Mutating a nanobody against a DSBA-like protein

The target is a DSBA-like thioredoxin domain-containing protein from Bacteroidota.

Target sequence: MKLSIFMDTFNPVNSIDSFVNYYYSLQMHFLASDLLEKGLSQQQISEAILKAMKVGKSSGIEIRKHFMPIFSQRQNEIIKDCKLSSLGYGLVVMNADANLPVVGDFQVGMLTNFLADKF

Starting nanobody sequence: EVQLLESGGGEVQPGGSLRLSCAASGSGFSSYIMSWYRQAPGKQREWVSTIDSDGLTGYAESVKGRFTISRDNAKNTLYLQMSSLRAEDTAVYYCARMRDSDEWLELTPDYWGQGTLVTVKP

Backbone model:
């Protein structure tokens, strides 16, 4: 499944919509490509972003508040990347390959905190 | 194989505008990720702007707000509208097709045009 299935969500339809997208981008302090340094492959990140966006859709959160596809320059390479809010970043990590230590640590940590409040 | 042919370069006064065009041969232009690069004398080739098949655009910080990339898939043509031109924009501008992949993150040019010269007079 390609990221393009969600691209209509990110395309502004008027100047107010463009301003709102810009405002949300100021709140996005993470890049999906930062996960390369945590041991995720390019393919693992791509798949995790798509799953995270599906979780966002099914839970009813506003996708454009949390995910912003961009082109960026990394060293001498141009990449198609995604700016992420804190929630967007967490959703991406939660939906990445479970064999990766960073994913397992994050999932267990979040669940442990949640269950501590319920029990 | 894809051939790319730039046009629209020339001399312009500071603050002026130009529109560059890049005609693509072959089929499948509408699926391409396309970029503009530039190379000033004595400098390395640098990225200017990219547009993907879905219309997502990106710009180098040095041109943001002044340059606009666009495409016309019916004409197999990529455009770069340049405005508020400055002396540092003087360069040979190249059209490039980025390697098509379902994997995003890494984009590498696989075909280049011959370049078109833009000169901004001091």
């Amino acid at each position: 499944m390609k990221l393009s299935i969600f691209m209509d969500t990110f395309n502004p339809v008027n100047s107010i919509d463009s301003f709102v997208n810009y405002y949300y981008s100021l709140q996005m302090h993470f890049l999906a490509s930062d996960l390369l340094e945590k041991g995720l492959s390019q393919q693992q990140i791509s798949e995790a972003i798509l799953k995270a966006m599906k979780v966002g859709k099914s839970s009813g959160i506003e996708i454009r508040k949390h995910f912003m596809p961009i082109f960026s320059q990394r060293q001498n390479e141009i990449i198609k990347d995604c700016k992420l809010s804190s929630l967007g970043y967490g959703l991406v990590v939660m939906n990445a390959d479970a064999n990766l230590p960073v994913v397992g640590d994050f999932q267990v940590g979040m669940l442990t905190n949640f269950l501590a409040d319920k029990f | 194989e894809v051939q790319l042919l730039e046009s629209g370069g020339g001399e312009v006064q500071p603050g002026g505008s130009l529109r560059l065009s890049c005609a693509a041969s072959g089929s499948g232009f509408s699926s391409y990720i396309m970029s503009w690069y530039r190379q000033a004398p004595g400098k390395q080739r640098e990225w200017v702007s990219t547009i993907d098949s879905d219309g997502l655009t990106g710009y180098a910080e040095s041109v943001k707000g002044r340059f606009t990339i666009s495409r016309d898939n019916a004409k197999n043509t990529l455009y770069l509208q340049m405005s508020s031109l400055r002396a540092e924009d003087t360069a040979v501008y190249y059209c490039a097709r980025m390697r098509d992949s379902d994997e995003w993150l890494e984009l590498t040019p696989d075909y280049w045009g011959q370049g078109t010269l833009v000169t901004v007079k001091p």

All structures and binding outcomes here are computed predictions, and none has been measured.

Candidate 1 makes S31L/E103R/W104F in the starting nanobody, the first parent. Binder S31, in CDR1, has no steady contact. In CDR3, E103 grazes target Q42 and Q43, while W104 rests against S46, I49, K80, D81 and C82. Claim: candidate and parent are predicted to bind about equally. True or false?

Result: False; predicted binding is worse. The candidate cannot be placed reliably on the target, and no single mutation can be blamed.

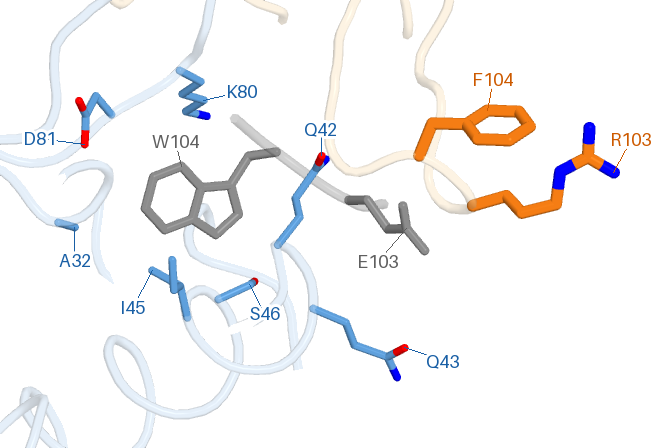
W104F and E103R are overlaid on the parent's pose near target Q42, S46 and K80, with old side chains gray, new ones orange and target residues blue. Only one of the repeated predictions is pictured each time, with dashes for its possible hydrogen bonds; only those that persist from model to model count as bonds in the text.

Candidate 2 is L107S. Binder L107, in CDR3, lies against target strand residues F71 and I78 and shares a backbone hydrogen bond with I78. Could the mutation boost predicted affinity?

Result: No, it likely stays level. Serine still touches I78 and hydrogen-bonds to its backbone, which may offset losing F71.

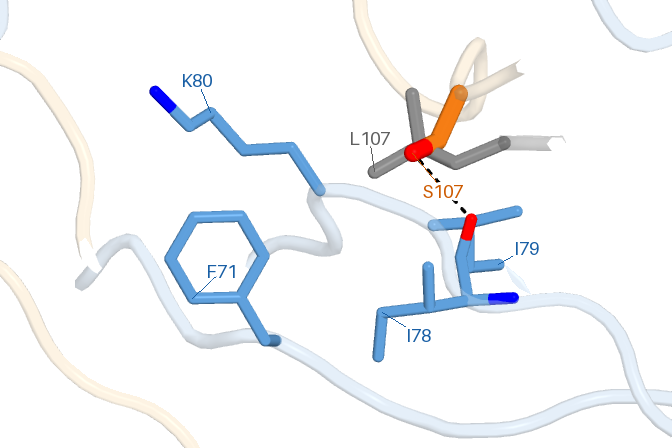
L107S is shown with target F71 and I78.

Candidate 3 is L105S. Binder L105, in CDR3, contacts target Q42, I45 and D81, and its backbone bonds to that of K80. Does the mutation strengthen or weaken the modelled complex?

Result: It does neither. Those contacts give way to a backbone hydrogen bond to Q42, and binder D52 loses its salt bridge to target K80. New contacts elsewhere, including a backbone bond between binder T57 and target F71, may compensate.

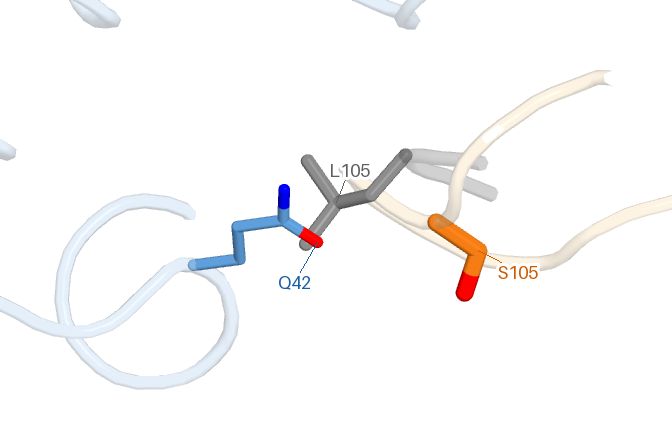
L105S appears beside target Q42, with the parent overlaid on the new pose.

Candidate 4 is D52L/L56I/T57I, all in CDR2. Binder D52 touches target F71 and forms the K80 salt bridge, L56 meets target M7, P69 and F71, and T57 brushes F71. Claim: predicted binding stays about the same. True or false?

Result: False; it is far worse, with no dependable pose. Removing a charge and adding beta-branched side chains may spoil the fit around F71, but these effects are not separated.

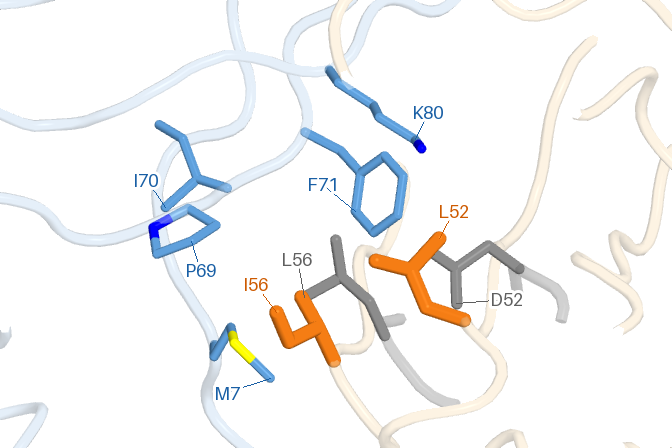
L56I and D52L are shown with target M7, P69, F71 and K80.

Candidate 5 is W104M. Binder W104 sits between target helix residues S46 and I49 and strand residues K80, D81 and C82. Could methionine raise the expected affinity?

Result: No, it likely holds steady. Methionine only skims target Q42. Gains elsewhere, such as binder W47 against target S72 and binder M98 against target I78, may make up for the missing ring.

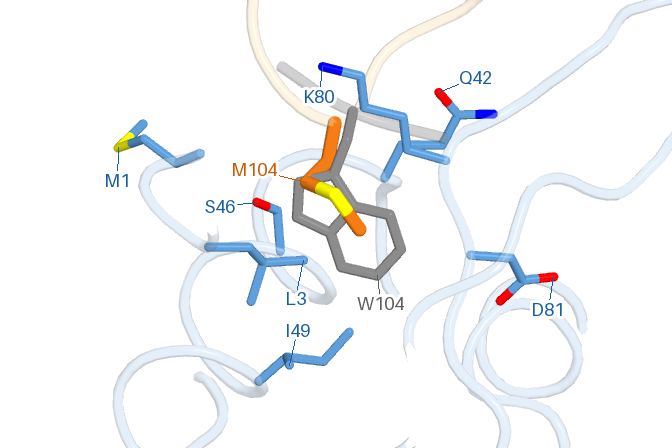
W104M is shown with target Q42, S46, I49 and D81.

Candidate 6, W104R, puts a positive charge in place of that same tryptophan between helix and strand. Does it strengthen or weaken the predicted complex?

Result: Neither. Arginine finds no lasting partner, and binder D100 replaces D52 in the salt bridge to target K80. The interface again seems to adjust around the loss.

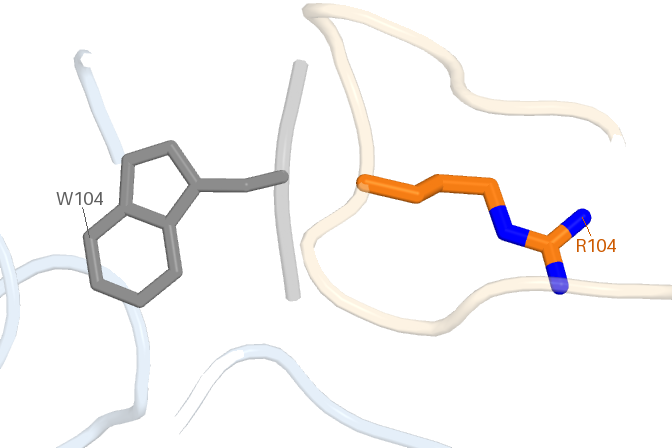
W104R appears with the parent overlaid on the new pose and no target residue close enough to draw.

Candidate 7 is W104F alone, substituting a smaller aromatic ring for the one touching target S46, I49 and K80 to C82. Claim: candidate and parent are expected to bind about equally. True or false?

Result: False; the candidate is predicted to bind better and becomes the parent. F104 keeps all those contacts except K80, adds target L3 and M53, and makes backbone hydrogen bonds to Q42 and S46. In this version of the loop, phenylalanine may settle better among the hydrophobic side chains. This also implicates S31L or E103R in candidate 1's decline.

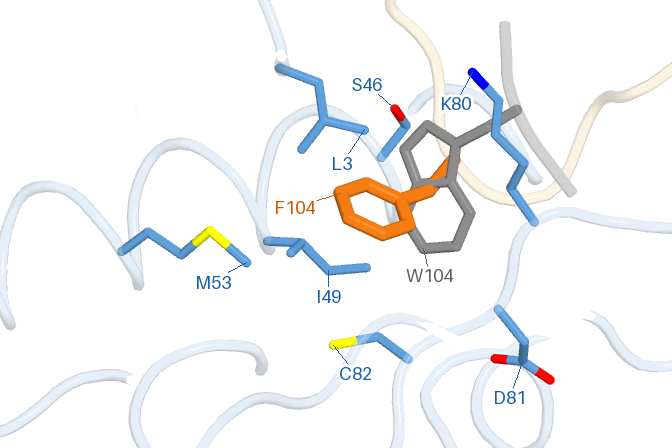
W104F is shown with target L3, S46, I49 and M53.

Candidate 8 is T50M. Binder T50, in CDR2, rests against target F71. Could the longer side chain improve predicted binding?

Result: No, it likely reduces binding sharply, and no reliable pose emerges. The space beside F71 may be too tight for methionine.

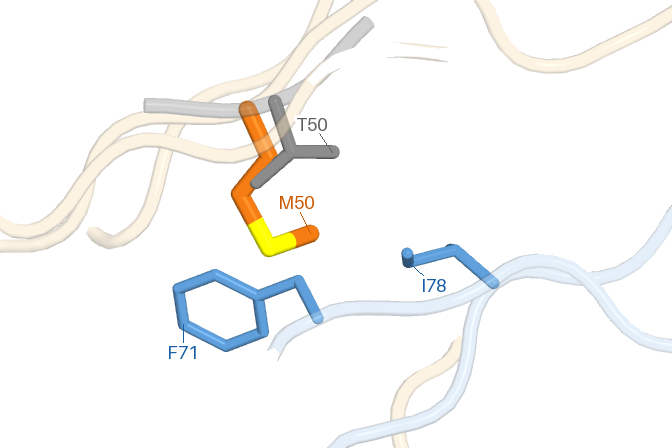
T50M is shown with target F71 and I78.

Candidate 9 is G58Y. Binder G58, in CDR2, only just reaches target F71. Does adding a ring strengthen or weaken the computed complex?

Result: It does neither. Tyrosine lies against target F71 and I78, but binder T50 and L56 both lose F71, suggesting an exchange of contacts with little net gain.

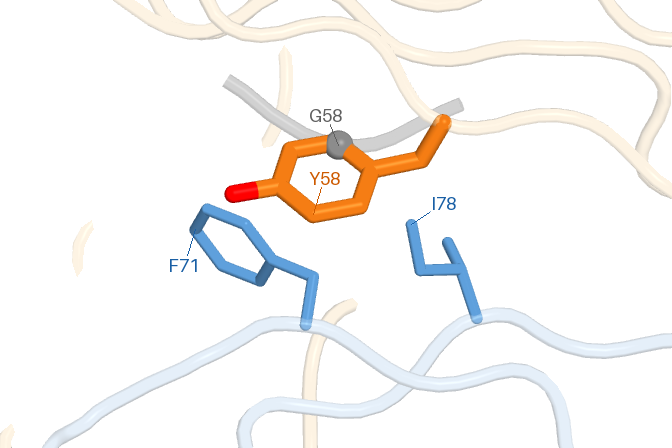
G58Y is shown with target F71 and I78.

Candidate 10 is E106M. Binder E106, in CDR3, lightly touches target Q42, I79 and K80. Claim: predicted binding roughly matches the parent's. True or false?

Result: True, and the parent stays. Methionine merely grazes Q42, so this side chain probably contributes little.

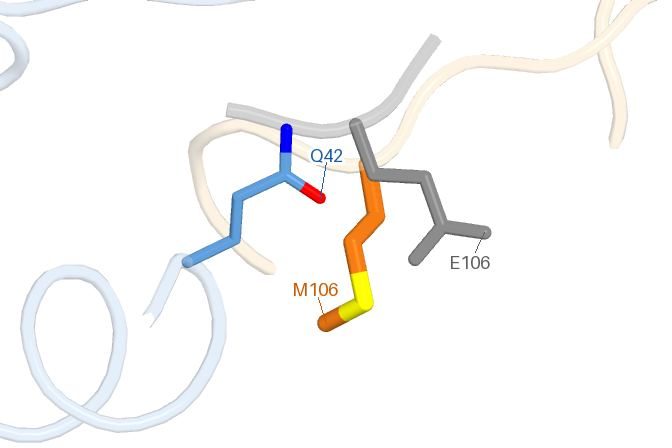
E106M is shown with target Q42.

Candidate 11 is D102E/E103K/F104W, all in CDR3. Binder D102 contacts target K2, E103 hydrogen-bonds to target Q42, and F104 sits among target L3, S46, I49, M53, D81 and C82. Could the combination boost predicted affinity?

Result: Yes, it likely does, and this becomes the parent. E102 hydrogen-bonds to the backbone of target L3 and S4, while K103 brushes L3 and S46. Compared with phenylalanine, W104 gains target F6, P69 and K80 but loses M53 and the Q42 bond. Its new neighbours may help seat the larger ring.

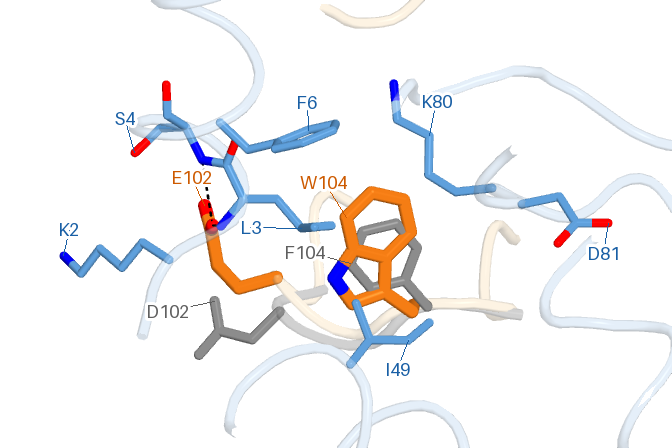
F104W and D102E are shown with target L3, S4, F6 and I49.

Candidate 12 makes W104F in the new parent, whose tryptophan touches target L3, F6, S46, I49, P69 and K80 to C82. Does the mutation strengthen or weaken the modelled complex?

Result: It weakens it. Phenylalanine retains only S46, and binder L105 loses target S33. The mutation that helped in candidate 7 now hurts, so the preferred ring appears to depend on binder residues 102 and 103.

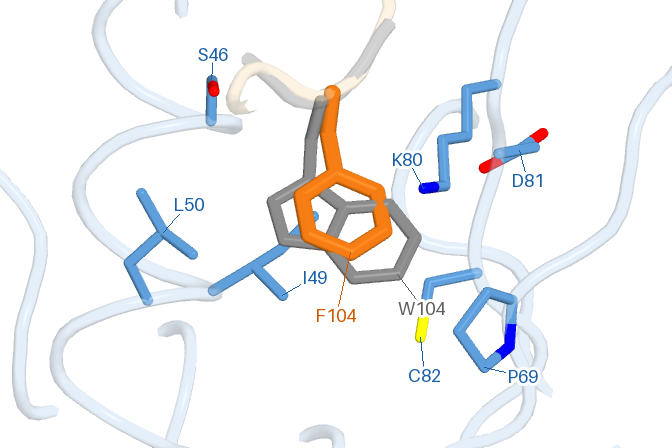
W104F is shown with target S46, I49, P69 and D81.

Candidate 13 is T50Y/G58F/W104Y. Binder T50 contacts target F71, G58 skims it, and W104 occupies the site between the target's helix and strand. Claim: expected binding is about unchanged. True or false?

Result: False; it is far worse, and the pose is uncertain. Crowding at position 50 would agree with T50M, though either other mutation could contribute.

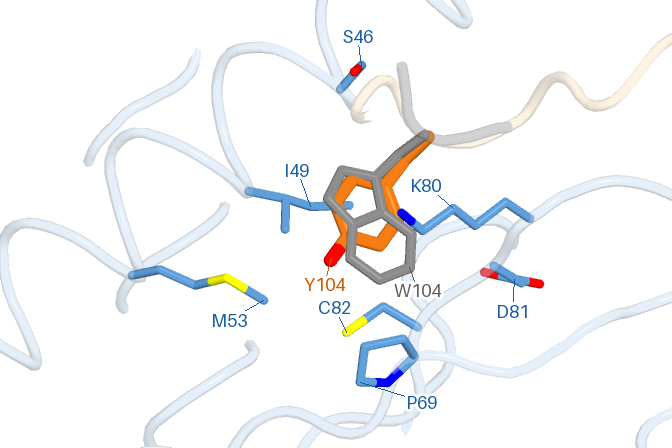
W104Y is shown with target S46, I49, M53 and P69.

Candidate 14 is S101T. Binder S101, in CDR3, makes no consistent contact with the target. Could an extra methyl group raise predicted affinity?

Result: Yes, it likely does, and the candidate becomes the parent. Threonine has no steady partner either, so the contacts do not explain the gain.

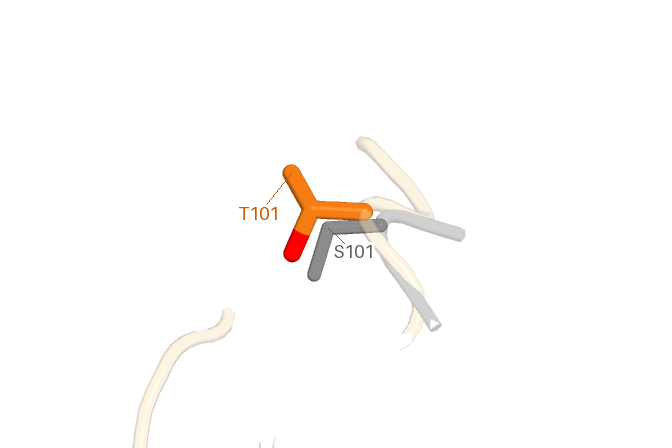
S101T is shown with no target residue close enough to draw.

Candidate 15 is K103E. Binder K103 makes only glancing contact with target S46 and K80. Does reversing its charge strengthen or weaken the predicted complex?

Result: It weakens it greatly. Glutamate just reaches target Q42. Binder W104 loses target L50, P69 and its backbone bond to S46, while binder E106 ends up near the similarly charged target E77. Lysine may therefore matter indirectly, by helping to position the loop.

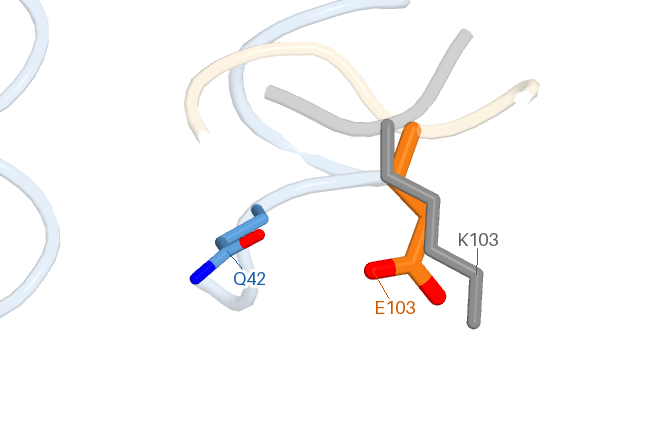
K103E appears beside target Q42, with the parent overlaid on the new pose.

The best design overall is candidate 14, which differs from the start by S101T/D102E/E103K. It is predicted to bind far better than the starting nanobody, with moderate confidence in the modelled interface.

Final sequence: EVQLLESGGGEVQPGGSLRLSCAASGSGFSSYIMSWYRQAPGKQREWVSTIDSDGLTGYAESVKGRFTISRDNAKNTLYLQMSSLRAEDTAVYYCARMRDTEKWLELTPDYWGQGTLVTVKP

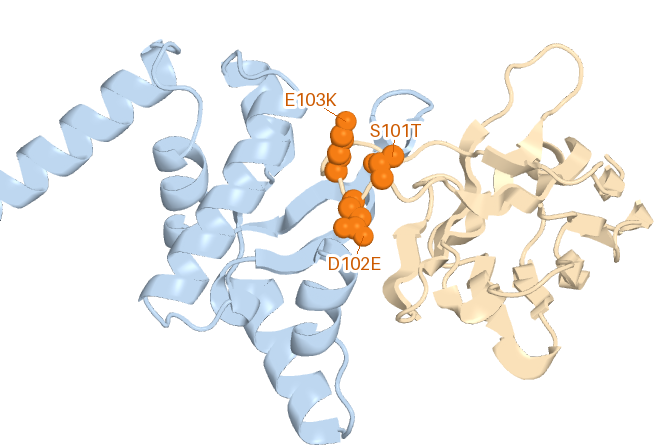
The final complex shows the target in pale blue and the binder in pale orange, with S101T/D102E/E103K as orange spheres.

The predictions favor a binder that lays hydrophobic CDR3 side chains along the target's I78 to C82 strand and the neighbouring helix. Binder W104 meets target S46, I49, L50 and P69, L105 pairs its backbone with target K80, and L107 covers target F71 and I78, although serine is tolerated in place of either leucine in the starting design. Position 104 does best with an aromatic ring matched to its neighbours: phenylalanine with D102 and E103, or, better, tryptophan with E102 and K103. Threonine is favored at 101, and binder D100 supplies a negative charge for target K80.

Around target F71 and I78, the predictions favor keeping binder W47, a small T50, D52 and L56. They argue against bulk at position 50, the combined D52L/L56I/T57I mutation, and glutamate at 103 in the final loop.